# Antibody variants against an oomycete molybdopterin synthase sulfur carrier subunit

The target was the molybdopterin synthase sulfur carrier subunit from Oomycota.

Target sequence: MKIKVLYFASAREEIGLREEKLELPETDDKGVITLASLRRLLMDKYPQATATIESITLARNLEYSEDDVALQDGDEVALIPPISGG

Starting antibody Fv, numbered sequentially along each chain: VH: QITLKESGPTLVKPTQTLTLTCTVSGFSLTSYLVNWIRQPPGKALEWLGVIFYSGKADYNAAFMSRLTITKDNSKNQVVLTMNNMDPVDTATYYCARLARRDFALYLDYWGQGTLVTVSS VL: DIQMTQSPSSLSASVGDRVTITCKASQDTDMAVAWYQQKPGKAPKLLIYDDSTRATGVPDRFSGSGYGTDFTFTISSLQPEDIATYFCQQQILGYATFGQGTKLEIK

Predicted complex (target, then binder):
Amino acid sequence: MKIKVLYFASAREEIGLREEKLELPETDDKGVITLASLRRLLMDKYPQATATIESITLARNLEYSEDDVALQDGDEVALIPPISGG
Amino acid sequence: QITLKESGPTLVKPTQTLTLTCTVSGFSLTSYLVNWIRQPPGKALEWLGVIFYSGKADYNAAFMSRLTITKDNSKNQVVLTMNNMDPVDTATYYCARLARRDFALYLDYWGQGTLVTVSS
Amino acid sequence: DIQMTQSPSSLSASVGDRVTITCKASQDTDMAVAWYQQKPGKAPKLLIYDDSTRATGVPDRFSGSGYGTDFTFTISSLQPEDIATYFCQQQILGYATFGQGTKLEIK
């Protein structure tokens, strides 16, 4: 599957990219690829930003999402913190 | 051709429930989010809420106790329901499409708006 | 919540003048600002998104800039058809906010 990743705030600063396209398998040994799978992959790819990637909020297709949410071909995932204080 | 159109009653009595329907054309509700915005006569724009792809909605905190936004993807409709209307809720109500390009979110297409008057 | 404080609330200028409108966000969200034009009796129209990018068909006399919490909208040479109210807007996931508007009139 092909997805687009968008980087905001400290993730953008530490990774040095605003966006990138990633090609992922449709499934792994455990079934579907999730946001948790993507988070791990990005932590491995960008060791300089591991702490930020581990803790930052993910949004799939413009909706803040839990890590157990499955990815699909054509998804966009943003590393973007929510607004604190509402 | 991308269009949004608001429809529903133009006159509502205090305490009644307002239901407005936004009918969209030229795009899919599975591909774009829709927002509701209102504008009291002569005043600023007020964001009411957004409906996500999942059918969940987020609301302006000032209205969330009496506001519901739903959608039907197959009918190309987004529905605003606002309970317990008051004369201060008199406004033009808009639906608008949320676009994303590069690193920005913005409202690229707006409906023409519908004026809803709340009076005895 | 984010507050967008827009100034001035009204402005009177002559044709050919440079007009500047500002918005200040109460928080730095790293999210871009959009600017809308609203003529009397009409829906708002998108002019600028991503702080500085003109929407399709928008004349180049309209420009925007900003960083952090401070955003600026400029009309480089005011034209008679630019009589309108202008709004800044910041949209984030699950929340949007508009400035109070700037009513622009021609002297």
């Amino acid at each position: 599957m092909k997805i687009k990743v968008l980087y905001f705030a400290s993730a953008r600063e530490e990774i040095g990219l605003r966006e990138e396209k990633l090609e992922l398998p449709e499934t792994d040994d455990k079934g579907v690829i999730t946001l948790a799978s993507l988070r791990r992959l990005l932590m491995d790819k960008y060791p300089q930003a591991t702490a930020t990637i581990e803790s930052i909020t993910l949004a799939r297709n413009l909706e803040y999402s839990e890590d157990d949410v499955a990815l699909q071909d054509g998804d966009e995932v943003a590393l973007i913190p929510p607004i604190s204080g509402g | 051709q991308i269009t949004l159109k608001e429809s529903g009653p133009t006159l509502v009595k205090p305490t009644q429930t307002l239901t407005l329907t936004c009918t969209v054309s030229g795009f899919s509700l599975t591909s774009y989010l829709v927002n509701w915005i209102r504008q009291p006569p002569g005043k600023a724009l007020e964001w009411l809420g957004v409906i996500f792809y999942s059918g969940k909605a987020d609301y302006n905190a000032a209205f969330m106790s009496r506001l519901t936004i739903t959608k039907d993807n197959s009918k190309n409709q987004v529905v605003l329901t606002m309970n317990n209307m008051d004369p201060v809720d008199t406004a033009t109500y808009y639906c608008a499409r949320l676009a994303r390009r590069d690193f920005a979110l913005y409202l690229d297409y707006w409906g023409q708006g519908t004026l809803v008057t709340v009076s005895s | 919540d984010i507050q967008m404080t827009q100034s001035p609330s009204s402005l009177s200028a002559s044709v050919g003048d440079r007009v500047t409108i500002t918005c200040k966000a109460s928080q730095d969200t790293d999210m871009a600002v959009a600017w809308y034009q609203q003529k009397p009796g009409k829906a708002p129209k998108l002019l600028i998104y991503d702080d500085s990018t003109r929407a399709t068909g928008v004349p180049d006399r309209f420009s925007g800039s900003g960083y952090g919490t401070d955003f600026t909208f400029t009309i480089s040479s005011l034209q008679p058809e630019d009589i309108a109210t202008y709004f800044c807007q910041q949209q984030i996931l699950g929340y949007a906010t508009f400035g109070q508007g700037t009513k622009l009139e021609i002297k």

All structures and changes in binding described here were computed, not measured.

## 1. Heavy Y53L

With heavy Y53L in place, the antibody was predicted to bind about as well as its parent, the starting design. Both tyrosine and leucine rested against target N61 from CDR-H2, suggesting that this contact did not need an aromatic ring. The parent was kept.

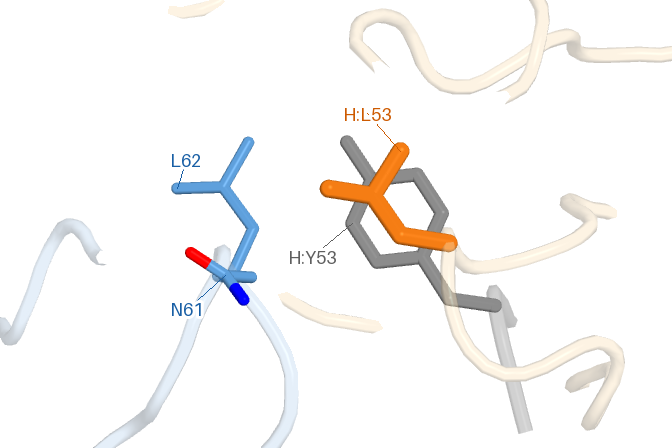
Heavy Y53L beside target N61 and L62, with the old side chain in gray, the new one in orange and target residues in blue. The close-ups each come from a single predicted structure, whose polar contacts are dashed; some don't hold up in repeat predictions, and the text doesn't count them.

## 2. Heavy F52Y

Heavy F52Y appeared inconsequential for predicted binding. The added hydroxyl left this CDR-H2 ring against target L62 and E63. Light L93 also picked up a contact with target E63, to no evident benefit, and the parent stayed unchanged.

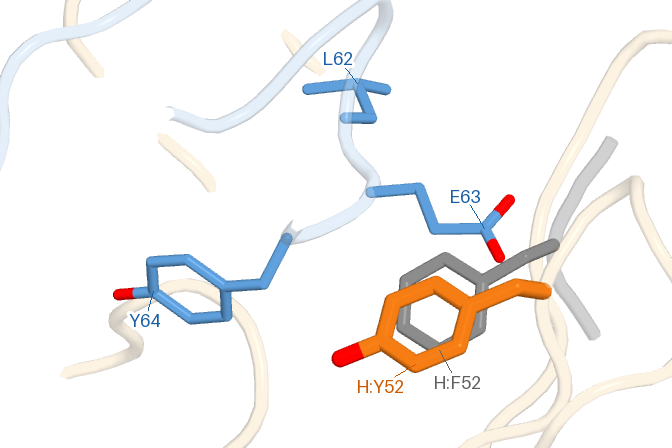
Heavy F52Y with target L62, E63 and Y64.

## 3. Heavy Y53H

Between the parent and the heavy Y53H variant, neither emerged as the better predicted binder. Histidine kept the contact with target N61 and hydrogen-bonded to its backbone, while the backbones of heavy H53 and S54 bonded to target E63. Such bonds may only have repaid the cost of taking polar groups out of water. Tyrosine remained.

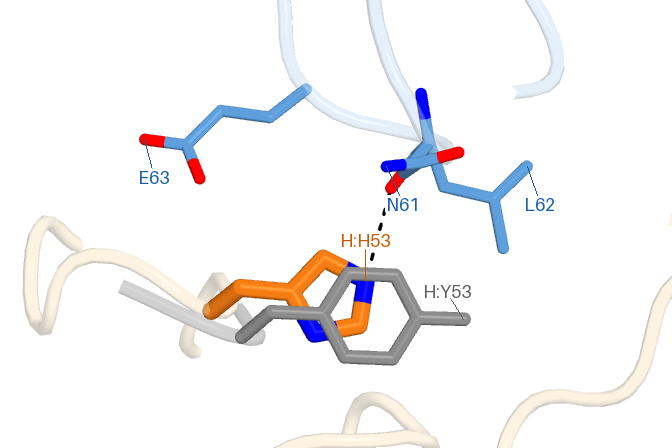
Heavy Y53H with target N61, L62 and E63.

## 4. Heavy F52R and heavy F103Q

Together, heavy F52R and F103Q were predicted to make the antibody a far weaker binder than the parent. Heavy F52 had lain against target L62 and E63, and heavy F103, in CDR-H3, against target F8, R18 and E19. The variant could not be placed reliably on the target. Trading aromatic rings for flexible polar side chains probably cost nonpolar packing, but the blame could not be divided. Both were discarded.

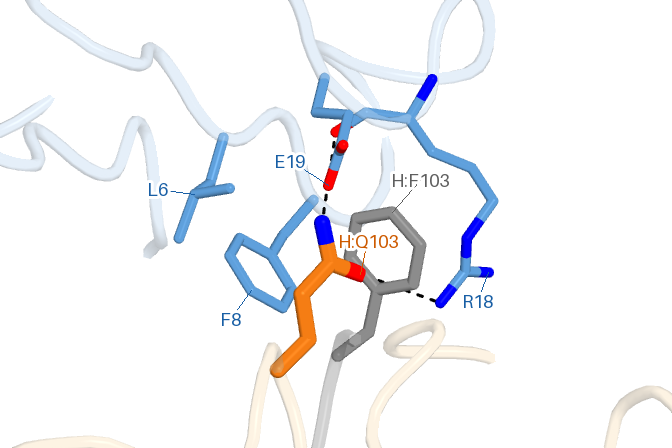
Heavy F103Q with target L6, F8, R18 and E19.

## 5. Heavy L33W

Carrying heavy L33W, the antibody was expected to bind far worse. Leucine in CDR-H1 had touched target L62, whereas the tryptophan variant had no trustworthy modelled arrangement. Both side chains are hydrophobic, so the likelier problem was the bulk of the indole. Leucine was retained.

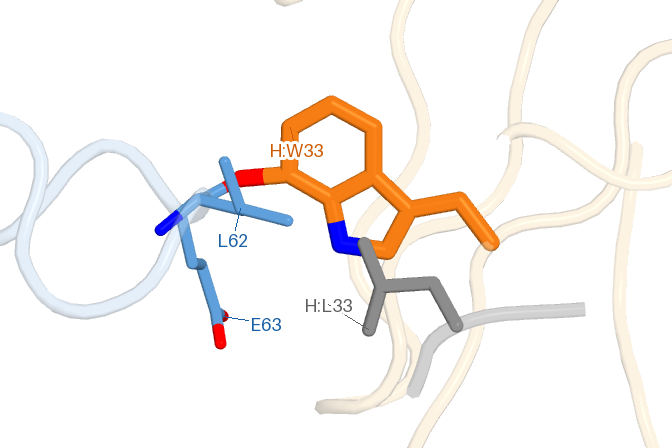
Heavy L33W with target L62 and E63.

## 6. Heavy F52Y and light M31F

The pairing of heavy F52Y with light M31F appeared beneficial to predicted binding. Heavy Y52 preserved the contacts with target L62 and E63. In CDR-L1, methionine had touched only target F8, while phenylalanine also reached target I80. Light L93 gained contacts with target E63 and I80.

Since heavy F52Y alone had been neutral in step 2, light M31F was the likely source of the gain, perhaps because a broad ring covered this hydrophobic patch better. Cooperation between the two remained possible, and both passed into the new parent.

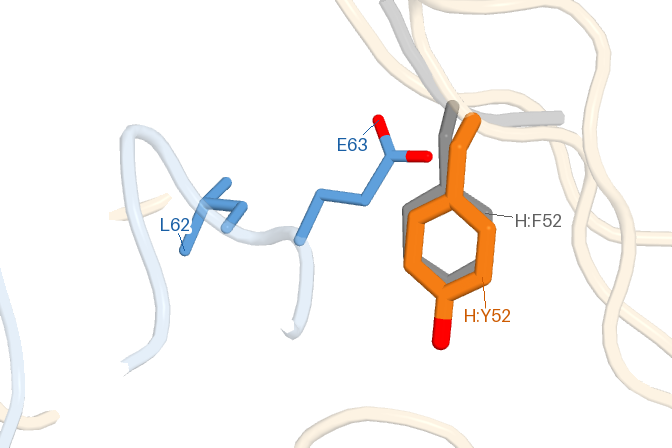
Heavy F52Y with target L62 and E63.

## 7. Light D30P

Of the parent and the light D30P variant, the parent was the better predicted binder. This CDR-L1 aspartate had touched target F8, A9 and R12, with a hydrogen bond to the A9 backbone and a salt bridge to R12. Proline kept only the contact with target F8. Elsewhere, heavy L105 met target L62 and light L93 lost target E63. The missing carboxylate offered the simplest explanation, and aspartate stayed.

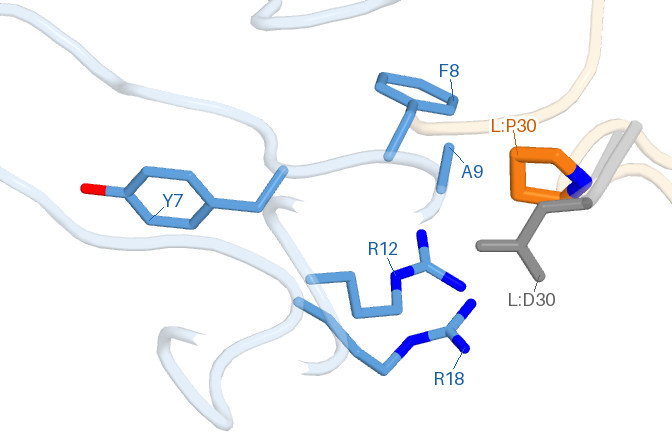
Light D30P with target Y7, F8, A9, R12 and R18.

## 8. Heavy R100H

Heavy R100H made the antibody a stronger predicted binder than the parent. Histidine at this CDR-H3 position kept arginine's contact with target L62 but gave up its salt bridge to target E76.

The surroundings shifted too. Heavy F103 gained target L62 and lost target R18, while heavy D102 reached target L6 and approached the similarly charged target E76. Heavy Y52 left target L62, and light L93 left target E63. The shorter side chain may have let the loop settle well enough to outweigh the lost salt bridge. This variant became the parent.

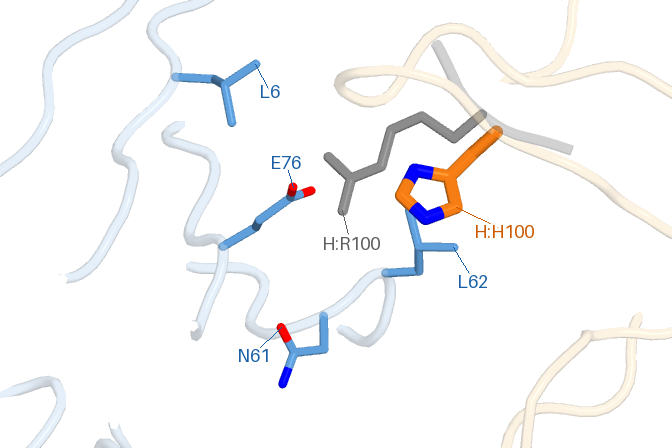
Heavy R100H with target L6, N61, L62 and E76.

## 9. Light L93W

With light L93W, the antibody was predicted to bind far worse. The CDR-L3 leucine had nestled among target L62, Y64 and I80, and no dependable binding geometry emerged for its replacement. As in step 5, tryptophan may have been too large for a space that suited leucine. It was not carried forward.

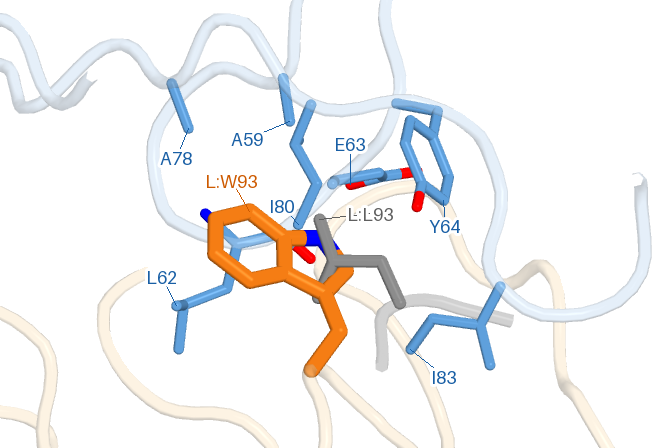
Light L93W with target residues including L62, Y64 and I80.

## 10. Heavy A104E

Heavy A104E appeared to improve computed binding. Alanine in CDR-H3 had made no lasting target contact, and glutamate only grazed target F8. Heavy Y53 gained target L62 and light L93 regained target E63, while light D30 lost target F8 and light L93 lost target I80. These exchanges did not clearly explain the gain. Glutamate joined the parent.

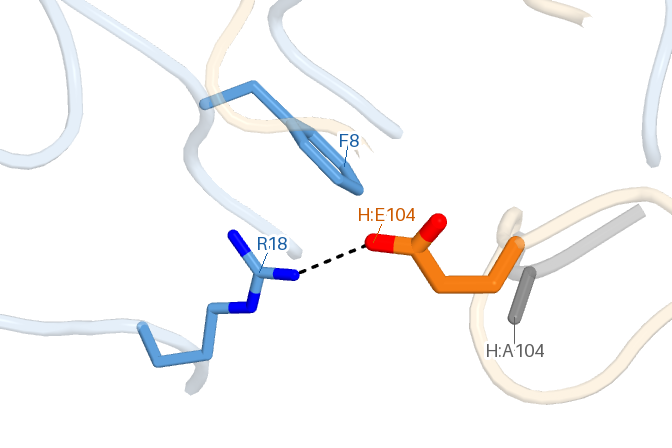
Heavy A104E with target F8 and R18.

## 11. Light Y95T

Neither the parent nor the light Y95T variant had the edge in predicted binding. This CDR-L3 position made no persistent target contact with either side chain, which probably explained why the ring was dispensable. The parent kept its tyrosine.

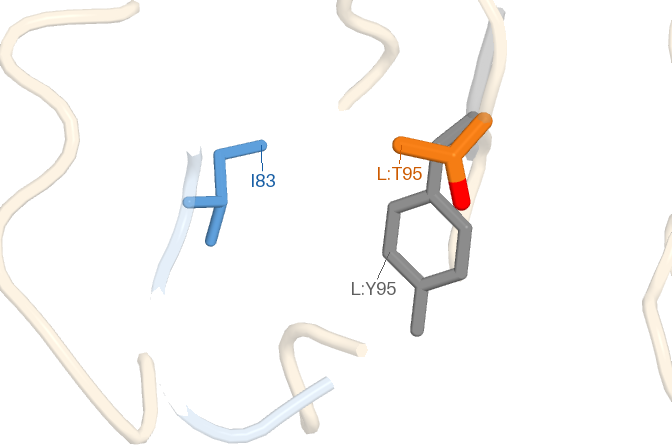
Light Y95T with target I83.

## 12. Heavy Y106W

Heavy Y106W was predicted to strengthen binding relative to the parent. Neither residue at this CDR-H3 position consistently touched the target, so the contacts left the result unexplained. The larger ring might have supported the loop from within the antibody, although that was conjecture. Tryptophan was carried forward.

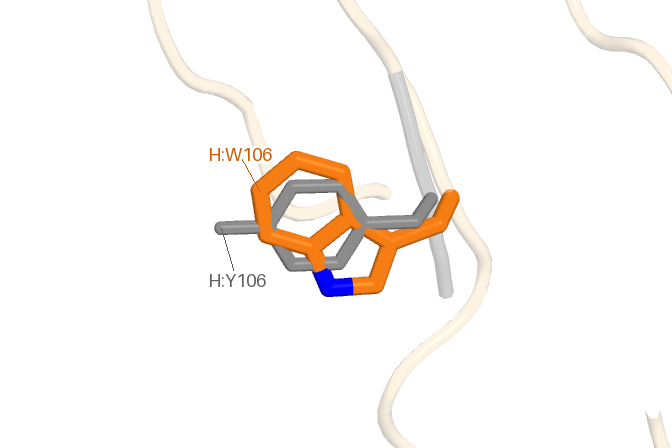
Heavy Y106W, with no target residue near enough to be drawn.

## 13. Heavy Y52I and light F31L

With heavy Y52I and light F31L in place, the antibody was expected to bind far worse. Isoleucine still touched target E63, as tyrosine had. Leucine retained target F8 but lost the contact that phenylalanine had made with target I80. That fitted the reading of step 6, but both aromatic rings went at once, so neither could be held solely responsible. The parent stood.

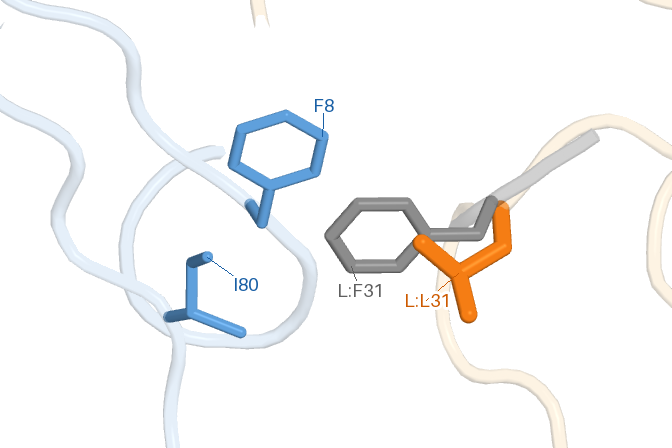
Light F31L with target F8 and I80.

## 14. Heavy D58E

Heavy D58E appeared to leave predicted binding about the same. Aspartate and glutamate each merely brushed target Y64 from CDR-H2, so lengthening the side chain while keeping its charge apparently added nothing useful. Aspartate was retained.

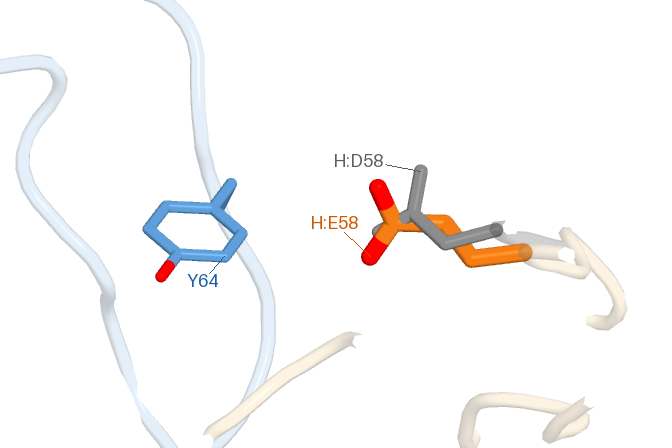
Heavy D58E with target Y64.

## 15. Heavy D102P

Between the parent and the heavy D102P variant, the parent was by far the better predicted binder. The CDR-H3 aspartate had formed a salt bridge with target K4 and touched target L6, despite lying near the acidic target E19 and E76. Proline touched only target E76. Any relief of repulsion was probably outweighed by the lost interactions or by proline's constraint on the backbone. The substitution was dropped.

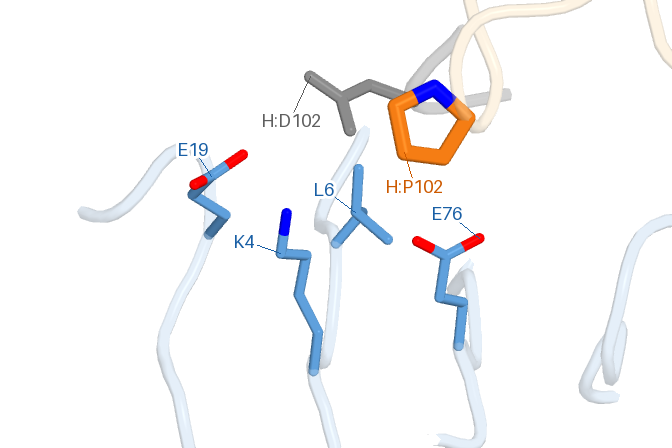
Heavy D102P with target K4, L6, E19 and E76.

## The resulting design and what the target favored

The best design was the parent established in step 12. It carried heavy F52Y, R100H, A104E and Y106W together with light M31F, and was predicted to bind far better than the start, through a confidently modelled interface.

Final sequence: VH: QITLKESGPTLVKPTQTLTLTCTVSGFSLTSYLVNWIRQPPGKALEWLGVIYYSGKADYNAAFMSRLTITKDNSKNQVVLTMNNMDPVDTATYYCARLAHRDFELWLDYWGQGTLVTVSS VL: DIQMTQSPSSLSASVGDRVTITCKASQDTDFAVAWYQQKPGKAPKLLIYDDSTRATGVPDRFSGSGYGTDFTFTISSLQPEDIATYFCQQQILGYATFGQGTKLEIK

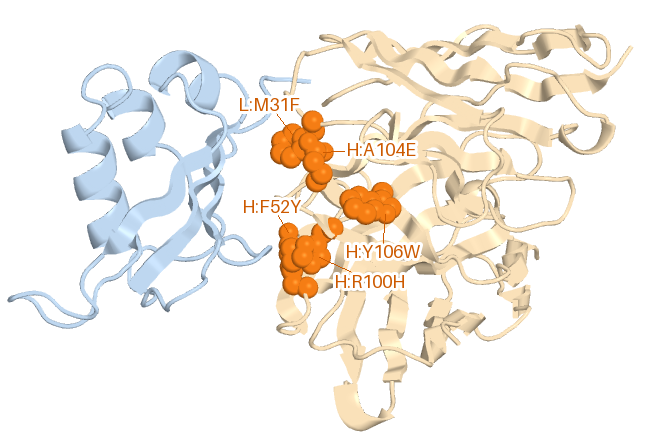
The whole final complex, with the target in pale blue, the antibody in pale orange and side chains that differ from the start as orange spheres.

The predictions favored close-fitting aromatic and aliphatic side chains over the target's hydrophobic surface. Heavy F103 sat centrally, against target L6, F8, A59, N61, L62, E76, V77 and A78, and light F31 spanned target F8 and I80. Heavy Y53, H100 and L105 and light L93 surrounded target L62, with histidine preferred to arginine at heavy 100. Light I2 and I92 covered target I83, and the ring of heavy Y52 lay against target E63.

Around this core, the favored design paired acids with the target's basic residues: light D30 with target R12 and R18, and heavy D102 with target K4. Heavy S54 and light Q27 supplied hydrogen bonds to target E63 and S84, respectively. Heavy E104 and W106 were also preferred despite little or no direct contact, while heavy 53, heavy 58 and light 95 tolerated the alternatives tried.

The predictions argued against tryptophan in place of heavy L33 or light L93, against proline in place of either salt-bridging aspartate, and against removing the aromatic ring at heavy 52 together with that at heavy 103 or light 31.